Substitutions in a minibinder against apolipoprotein M

The target was apolipoprotein M from Percomorphaceae.

Target sequence: MFEKALHSFLSLYGLLYQIIYPCTFPEQLPANTVNRQQYLGQWYFQAAVSHKVADIQKFKAMDNMLFIIEEKANDTLQLTGHLRVGDTCMNHTWTYHIHPEKEDLELEGKPKRRNLLWRGTWANCANCIIFQEVEPPLKETDTEDSLNRFMLYCKAS

Starting binder: EEEEVEVDDDGDEEVYILLPVPKDVPLEEATRRALRILRQLAPILRREFGSGKIKIRIIFLRR

Predicted structure:
Amino acid sequence: MFEKALHSFLSLYGLLYQIIYPCTFPEQLPANTVNRQQYLGQWYFQAAVSHKVADIQKFKAMDNMLFIIEEKANDTLQLTGHLRVGDTCMNHTWTYHIHPEKEDLELEGKPKRRNLLWRGTWANCANCIIFQEVEPPLKETDTEDSLNRFMLYCKAS
Amino acid sequence: EEEEVEVDDDGDEEVYILLPVPKDVPLEEATRRALRILRQLAPILRREFGSGKIKIRIIFLRR
Repeated sequence: MFEKALHSFLSLYGLLYQIIYPCTFPEQLPANTVNRQQYLGQWYFQAAVSHKVADIQKFKAMDNMLFIIEEKANDTLQLTGHLRVGDTCMNHTWTYHIHPEKEDLELEGKPKRRNLLWRGTWANCANCIIFQEVEPPLKETDTEDSLNRFMLYCKAS
Repeated sequence: EEEEVEVDDDGDEEVYILLPVPKDVPLEEATRRALRILRQLAPILRREFGSGKIKIRIIFLRR
């Protein structure tokens, strides 16, 4: 029942997606110029998209979809995800550096990864951001190593 | 805990979408949430992933 109803609705959405919504890509939020207060605070994970299931499977472990972005220093943001695995509560922390001449956030320990922020789409999404992670393959011919993953985060309403 | 819904076609490239849908959310509300989220993702799917024929797989995370 759930699958049937949802599948029918998504088929209709596919038609609407092709016909009604304009093909306007989200506006980038450059890390070096955007007001940092737009990033800070509590964000709830809404969705992840990737060509590879492996790139989004880590989000399956999370009981609570809460992420917190804090400013640790003038040029440093810390993202903390709260995960529950069984009865154990775990936190994962990512440290991002802001460089005055780069639009990307630099993830500590991952220098080849580009980390981009985008404004949430359409009129009622002012309280959402989209986080993109891009990493080229280790070999030019081996796309299995590439990363291109989008995550949608929204503030509580 | 998790349910997967596949939209299968003849596409060459797969795109996976993970959508949390708590178990206590009624079907009607879960559908509205999924649609709202997919509307936000639509430009990304169209431009970043959809230059050719794609196969979309939606993974609903029911908690």

Every structure and binding effect described here was computed, and none was measured.

In step 1, E14T, F49Y and L61R rendered the binder less potent in the prediction than the starting design, which remained the reference. Binder position 14 lost its backbone hydrogen bond to target H51. On the binder's helix, F49 had rested against target V49, S50, H51 and F150, whereas tyrosine kept only H51. R61 gained hydrogen bonds to the backbone of target K60 and M62, apparently too little to compensate.

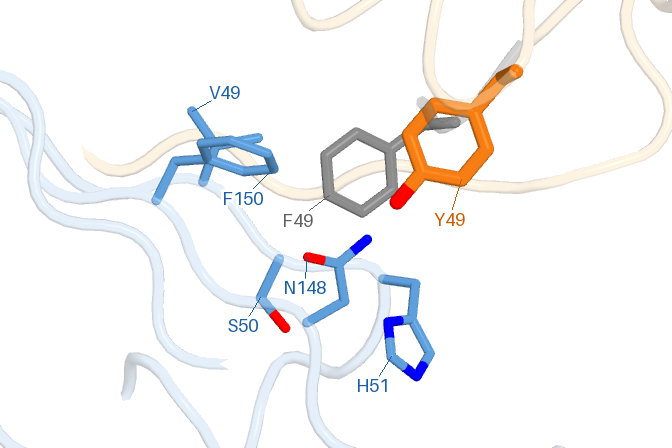
F49Y beside target V49, S50, H51 and F150, with the old side chain gray, the new one orange and target residues blue. Here and below, any dashes link polar atoms that lie close in one sampled model; the text follows the consensus of the predictions, so the two can differ.

Following L35Q, L45E and L61F in step 2, the binder was predicted to bind less tightly. It settled differently, and its helix residue 35 traded the target's F9 and Y13 rings for L12. Binder L45 had only grazed the target, and glutamate made no lasting contact, while F61 stayed against target K60. Making two greasy helix positions polar may have been the cost.

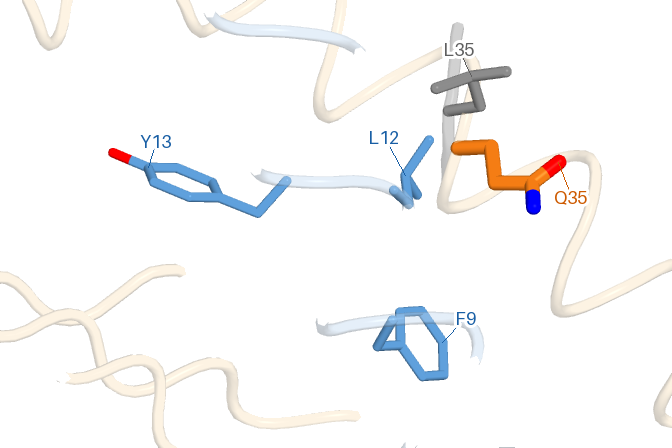
L35Q with target F9, L12 and Y13.

Upon D8L, Q40M and R63L in step 3, the modelled complex formed more readily, and this design became the reference. On the binder's first strand, leucine reached target G14 and Y17, where aspartate had held nothing. M40 kept target L152 and exchanged C125 for W122 and C128. The terminal L63 gave up hydrogen bonds and a salt bridge with target D63 to lie against target M62, N64 and M65. All three added nonpolar surface that could be buried, so the credit was shared.

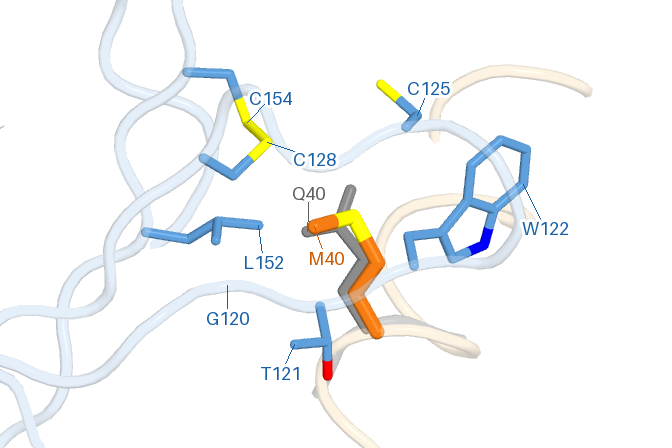
Q40M among target W122, C125, C128 and L152.

Given L18S, I54Y and F60M in step 4, the binder was expected to bind far worse. On its second strand, S18 preserved the backbone pairing with target A48 and contact with I56, but lost F45 and F59. Binder M60 let go of the target, where phenylalanine had met L6 and L10 in the starting design, and Y54 found no partner. Lost hydrophobic contact was the likely cause.

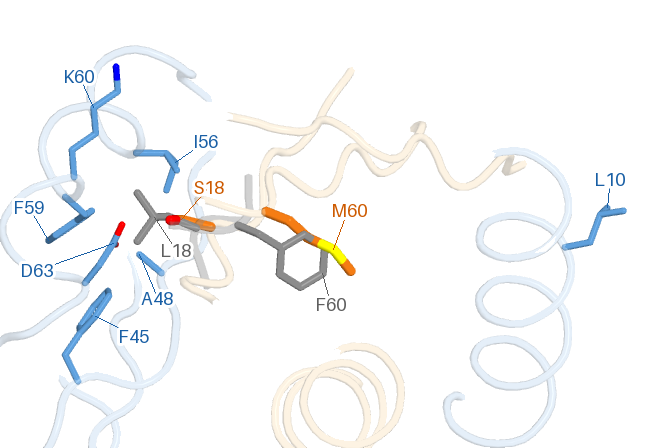
L18S and F60M with target L10, F45, A48, I56 and F59.

In step 5, L18F, P43E and E48R made the binder much less potent in the prediction. Binder F18 kept the strand pairing but lost target F45 while picking up D55. On the helix, R48 retained target F150 but lost F25 and glutamate's hydrogen bond to N148. Binder position 43 stayed against target T24. Extra bulk at 18 or the charge reversal at 48 could have been responsible.

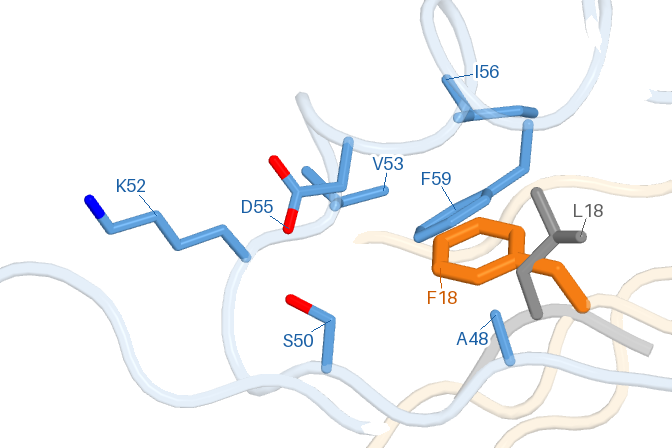
L18F near target A48, D55, I56 and F59.

After L35F, R39E and M40F in step 6, predicted binding was far weaker, and the binder could not be placed reliably. In the reference, these helix positions had met target F9 and Y13, Y21 and W122, and C128 and L152. Two rigid rings may have crowded that face, though any explanation was tentative without a dependable structure.

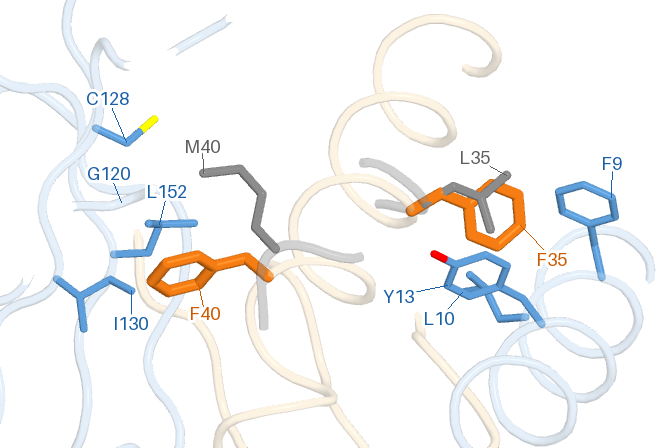
L35F and M40F laid onto the earlier design's pose, near target F9, Y13, C128 and L152.

With L35I, R47Y and F49Y in step 7, the modelled complex formed about as readily, so the reference stayed. Binder I35 moved from target F9 and Y13 to L15, Y47 moved from target F25 to P26, and Y49 held target H51 and F150. The helix seemed able to trade some neighbors when the new side chains still offered nonpolar surface.

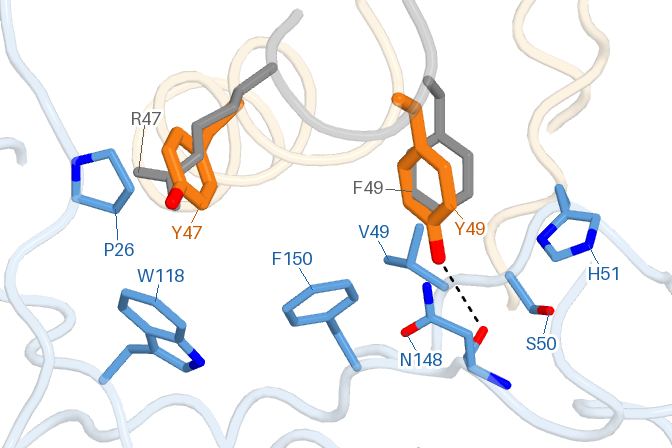
F49Y and R47Y with target P26, V49, H51 and F150.

If given E13K, L18Q and L19H, as in step 8, the binder was expected to bind worse. All three lay on its second strand. K13 lost target H51, and Q18 lost target F45 and F59, as serine had. H19 replaced contact with target A47 by a hydrogen bond to the backbone of Q46. Polar groups were probably a poor exchange for leucines along this greasy stretch.

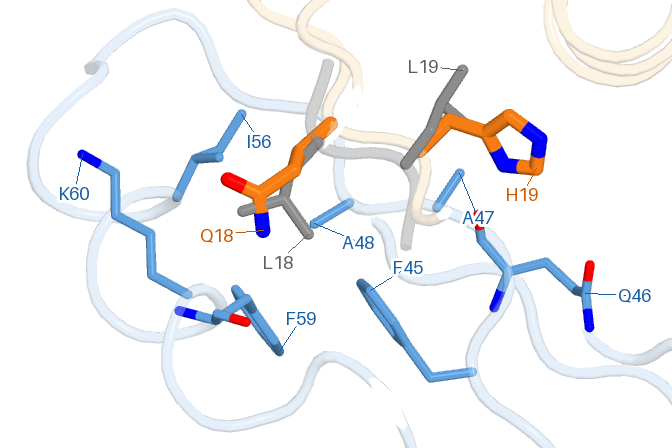
L18Q and L19H beside target F45, Q46, A47 and F59.

In step 9, V7I, L27F and E48P rendered the binder far less potent in the model, and it adopted a different position. Binder residue 7 left target L10, while residue 27 moved from target F2 to H51 and N148. P48 lost the target's F25, N148 and F150. Proline lacks the backbone NH that a helix uses for hydrogen bonding, so it may have driven the rearrangement.

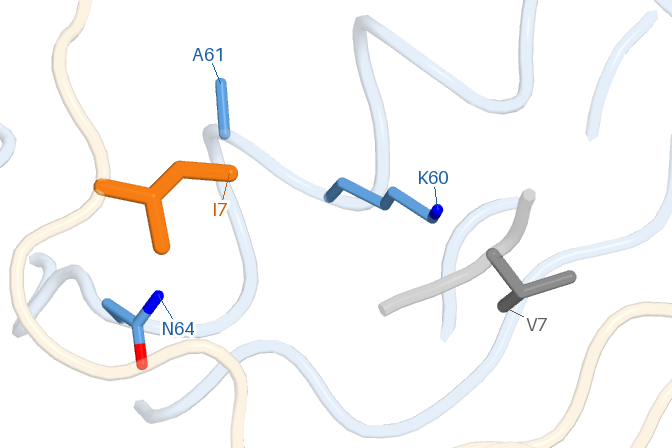
V7I, with the old binder laid onto the new pose, near target K60, A61 and N64.

Following V7A, Y16M and L63A in step 10, the binder was predicted to bind less tightly. Its M16 preserved tyrosine's backbone pairing with target S50 and its contacts with H51, K52, V53 and I56. The alanines reached less far: binder A7 lost target L10, and A63 lost target M62, N64 and M65. The shortened side chains were the more plausible cause.

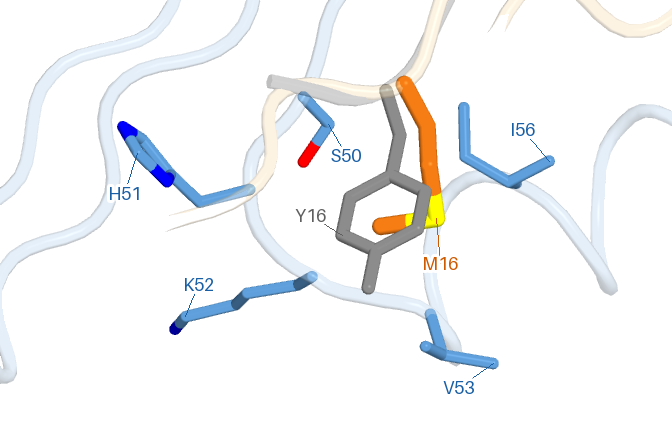
Y16M alongside target S50, H51, K52, V53 and I56.

Upon E2D, F49I and I59F in step 11, the computed complex formed less readily. Binder D2 kept the salt bridge to target K60, and binder F59 moved from K60 to target V53 and I56. Isoleucine at binder position 49 lost hold of target V49, S50, H51 and F150 altogether, suggesting that this site needed the reach and flat face of a ring.

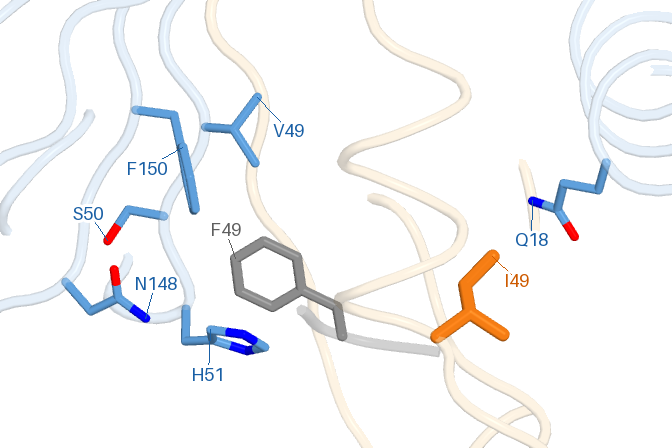
F49I with target V49, S50, H51 and F150.

Given V5E, E6V and A42E in step 12, the binder was expected to bind no differently, and the reference was kept. On its first strand, E5 drew back from target H7, while V6 replaced a backbone hydrogen bond with contacts to target H7 and L10. On the helix, E42 kept target Y17 but lost Y21. These modest exchanges may have cancelled out.

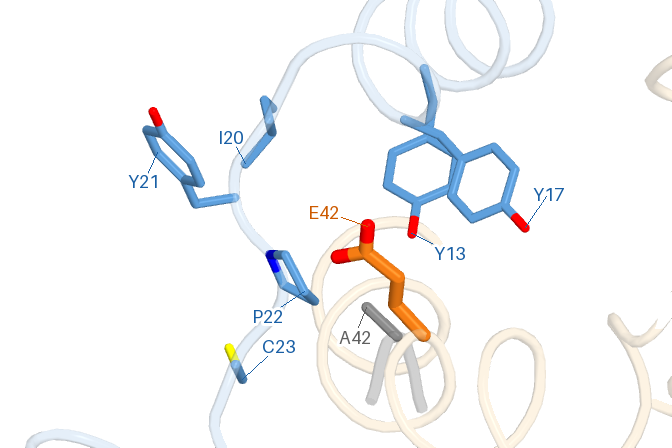
A42E near target Y13, Y17 and Y21.

In step 13, L8I, A34W and L35F left the binder much less potent in the prediction, with no trustworthy bound arrangement. Binder L8 had met target G14 and Y17, L35 had met target F9 and Y13, and A34 had not engaged the target. Adjacent large rings might not have fitted on the helix. L35F also appeared in step 6, but never alone.

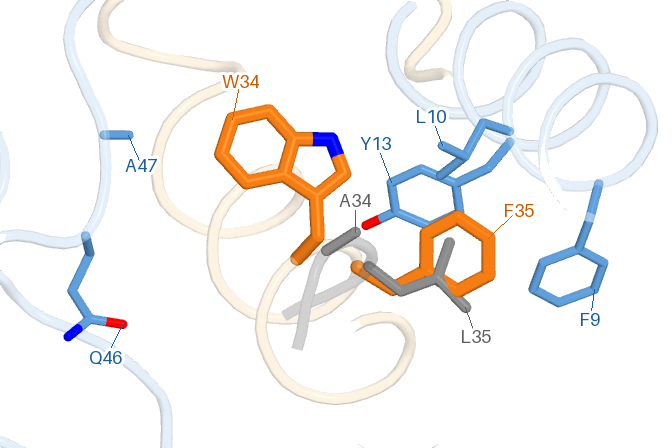
L35F and A34W laid onto the earlier design's pose, near target F9, Y13, Q46 and A47.

After V7Y, R39T and L61W in step 14, predicted binding was about as tight, and the reference was unchanged. Binder Y7 traded target L10 for a backbone hydrogen bond to S11. T39 lost target W122 but kept Y21 and the backbone hydrogen bond to Y13, adding a further bond to that tyrosine. W61 stayed against target K60. A small polar residue apparently covered much of arginine's role at 39.

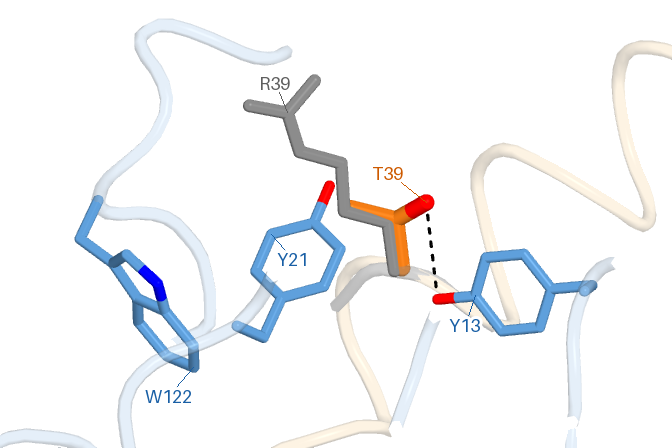
R39T with target Y13, Y21 and W122.

With T31V, R46M and L61D in step 15, the modelled complex formed far less readily. Binder V31 kept target L6 and F9, and M46 moved from target C23 to Y17 and Y21. On the third strand, D61 only brushed target K60 despite their opposite charges, perhaps because leucine had better suited the lysine's hydrocarbon stem. These contacts did not fully explain so large a drop.

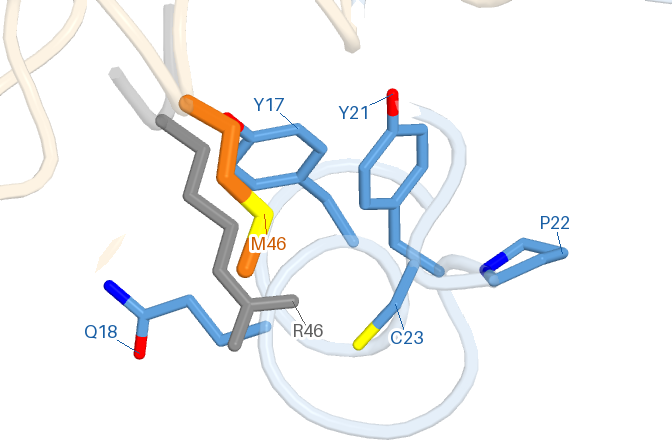
R46M among target Y17, Y21 and C23.

If given E13L, L18N and L38I, as in step 16, the binder was expected to bind far worse. Its N18 retained only the backbone pairing with target A48, losing F45, I56 and F59. Binder L13 drew away from target H51, and I38 lost target Y13. Once again, pairing the strands seemed insufficient without a leucine filling the neighboring hydrophobic patch.

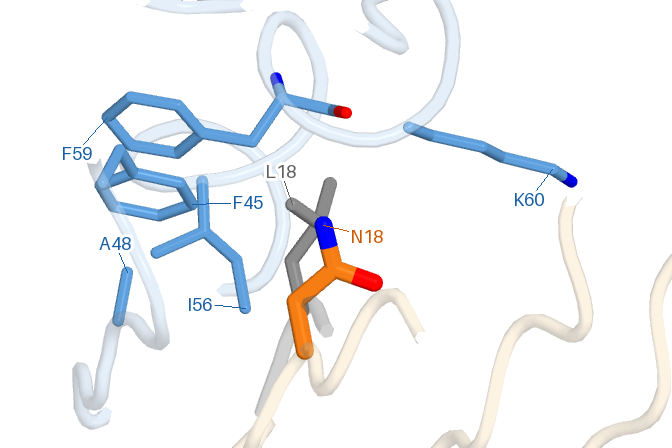
L18N with target F45, A48, I56 and F59.

In step 17, E2Y, L38Y and R39Q rendered the binder much less potent in the model, and it sat differently on the target. Binder Y2 lost the salt bridge to target K60. Y38 left target Y13 for A47 and L152, and Q39 lost target Y13, Y21 and W122. The larger ring at 38 may have displaced the helix.

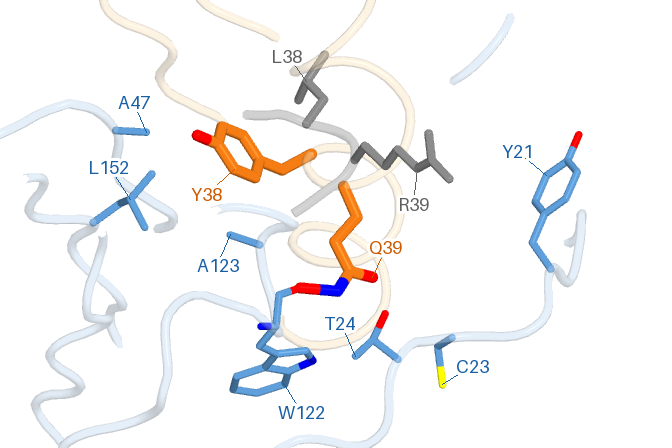
R39Q and L38Y near target Y21, A47, W122 and L152.

Following V5E, Y16N and F49Y in step 18, the binder was predicted to bind more tightly, and this design became the reference. Its N16 kept the pairing with target S50 and contact with V53, and replaced tyrosine's broader contacts with hydrogen bonds to the backbone of target S50 and H51. Binder Y49 lay against target V49, S50 and H51 but lost F150, and E5 left target H7. Since V5E and F49Y had appeared earlier without a gain, asparagine's new bonds were a plausible explanation, though it was never tested alone.

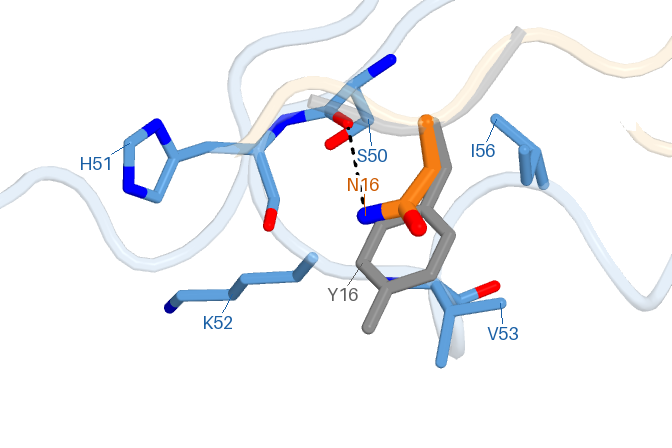
Y16N beside target S50, H51 and V53.

The best design overall came from step 18 and carried V5E, D8L, Y16N, Q40M, F49Y and R63L. It had a confidently modelled interface and was predicted to bind better than the starting design.

Final binder: EEEEEEVLDDGDEEVNILLPVPKDVPLEEATRRALRILRMLAPILRREYGSGKIKIRIIFLRL

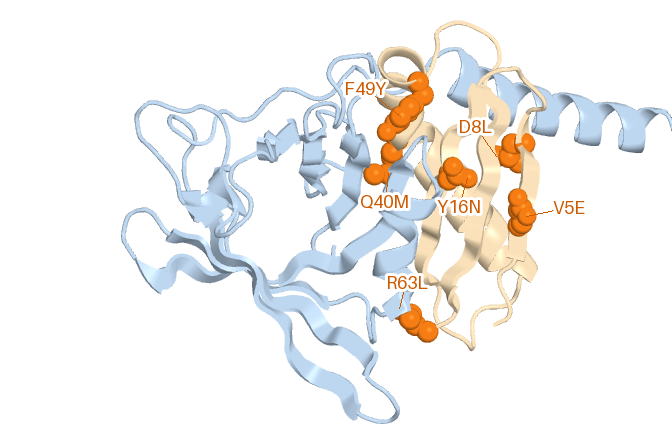
The final complex, with the target pale blue, the binder pale orange and side chains that differ from the start as orange spheres.

The predictions favored a binder whose second strand paired with target A48 and S50, with an asparagine at 16 bonding to the target's backbone and a leucine at 18 against target I56 and F59. On the binder's helix, they favored nonpolar side chains at 37, 40, 41 and 44, including methionine by target C128 and L152, along with glutamate at 48 near target F150 and an aromatic ring at 49 by target H51. Leucines at binder positions 61 and 63 suited the target's stretch from K60 to N64.

The predictions disfavored designs that replaced binder L18, L38 or E48, removed the ring at 49, shortened L63, put aspartate at 61 or added large rings around 34, 35 and 40. Because substitutions always came in groups, each of these preferences was an inference, best supported at L18, where every design with a replacement fared worse.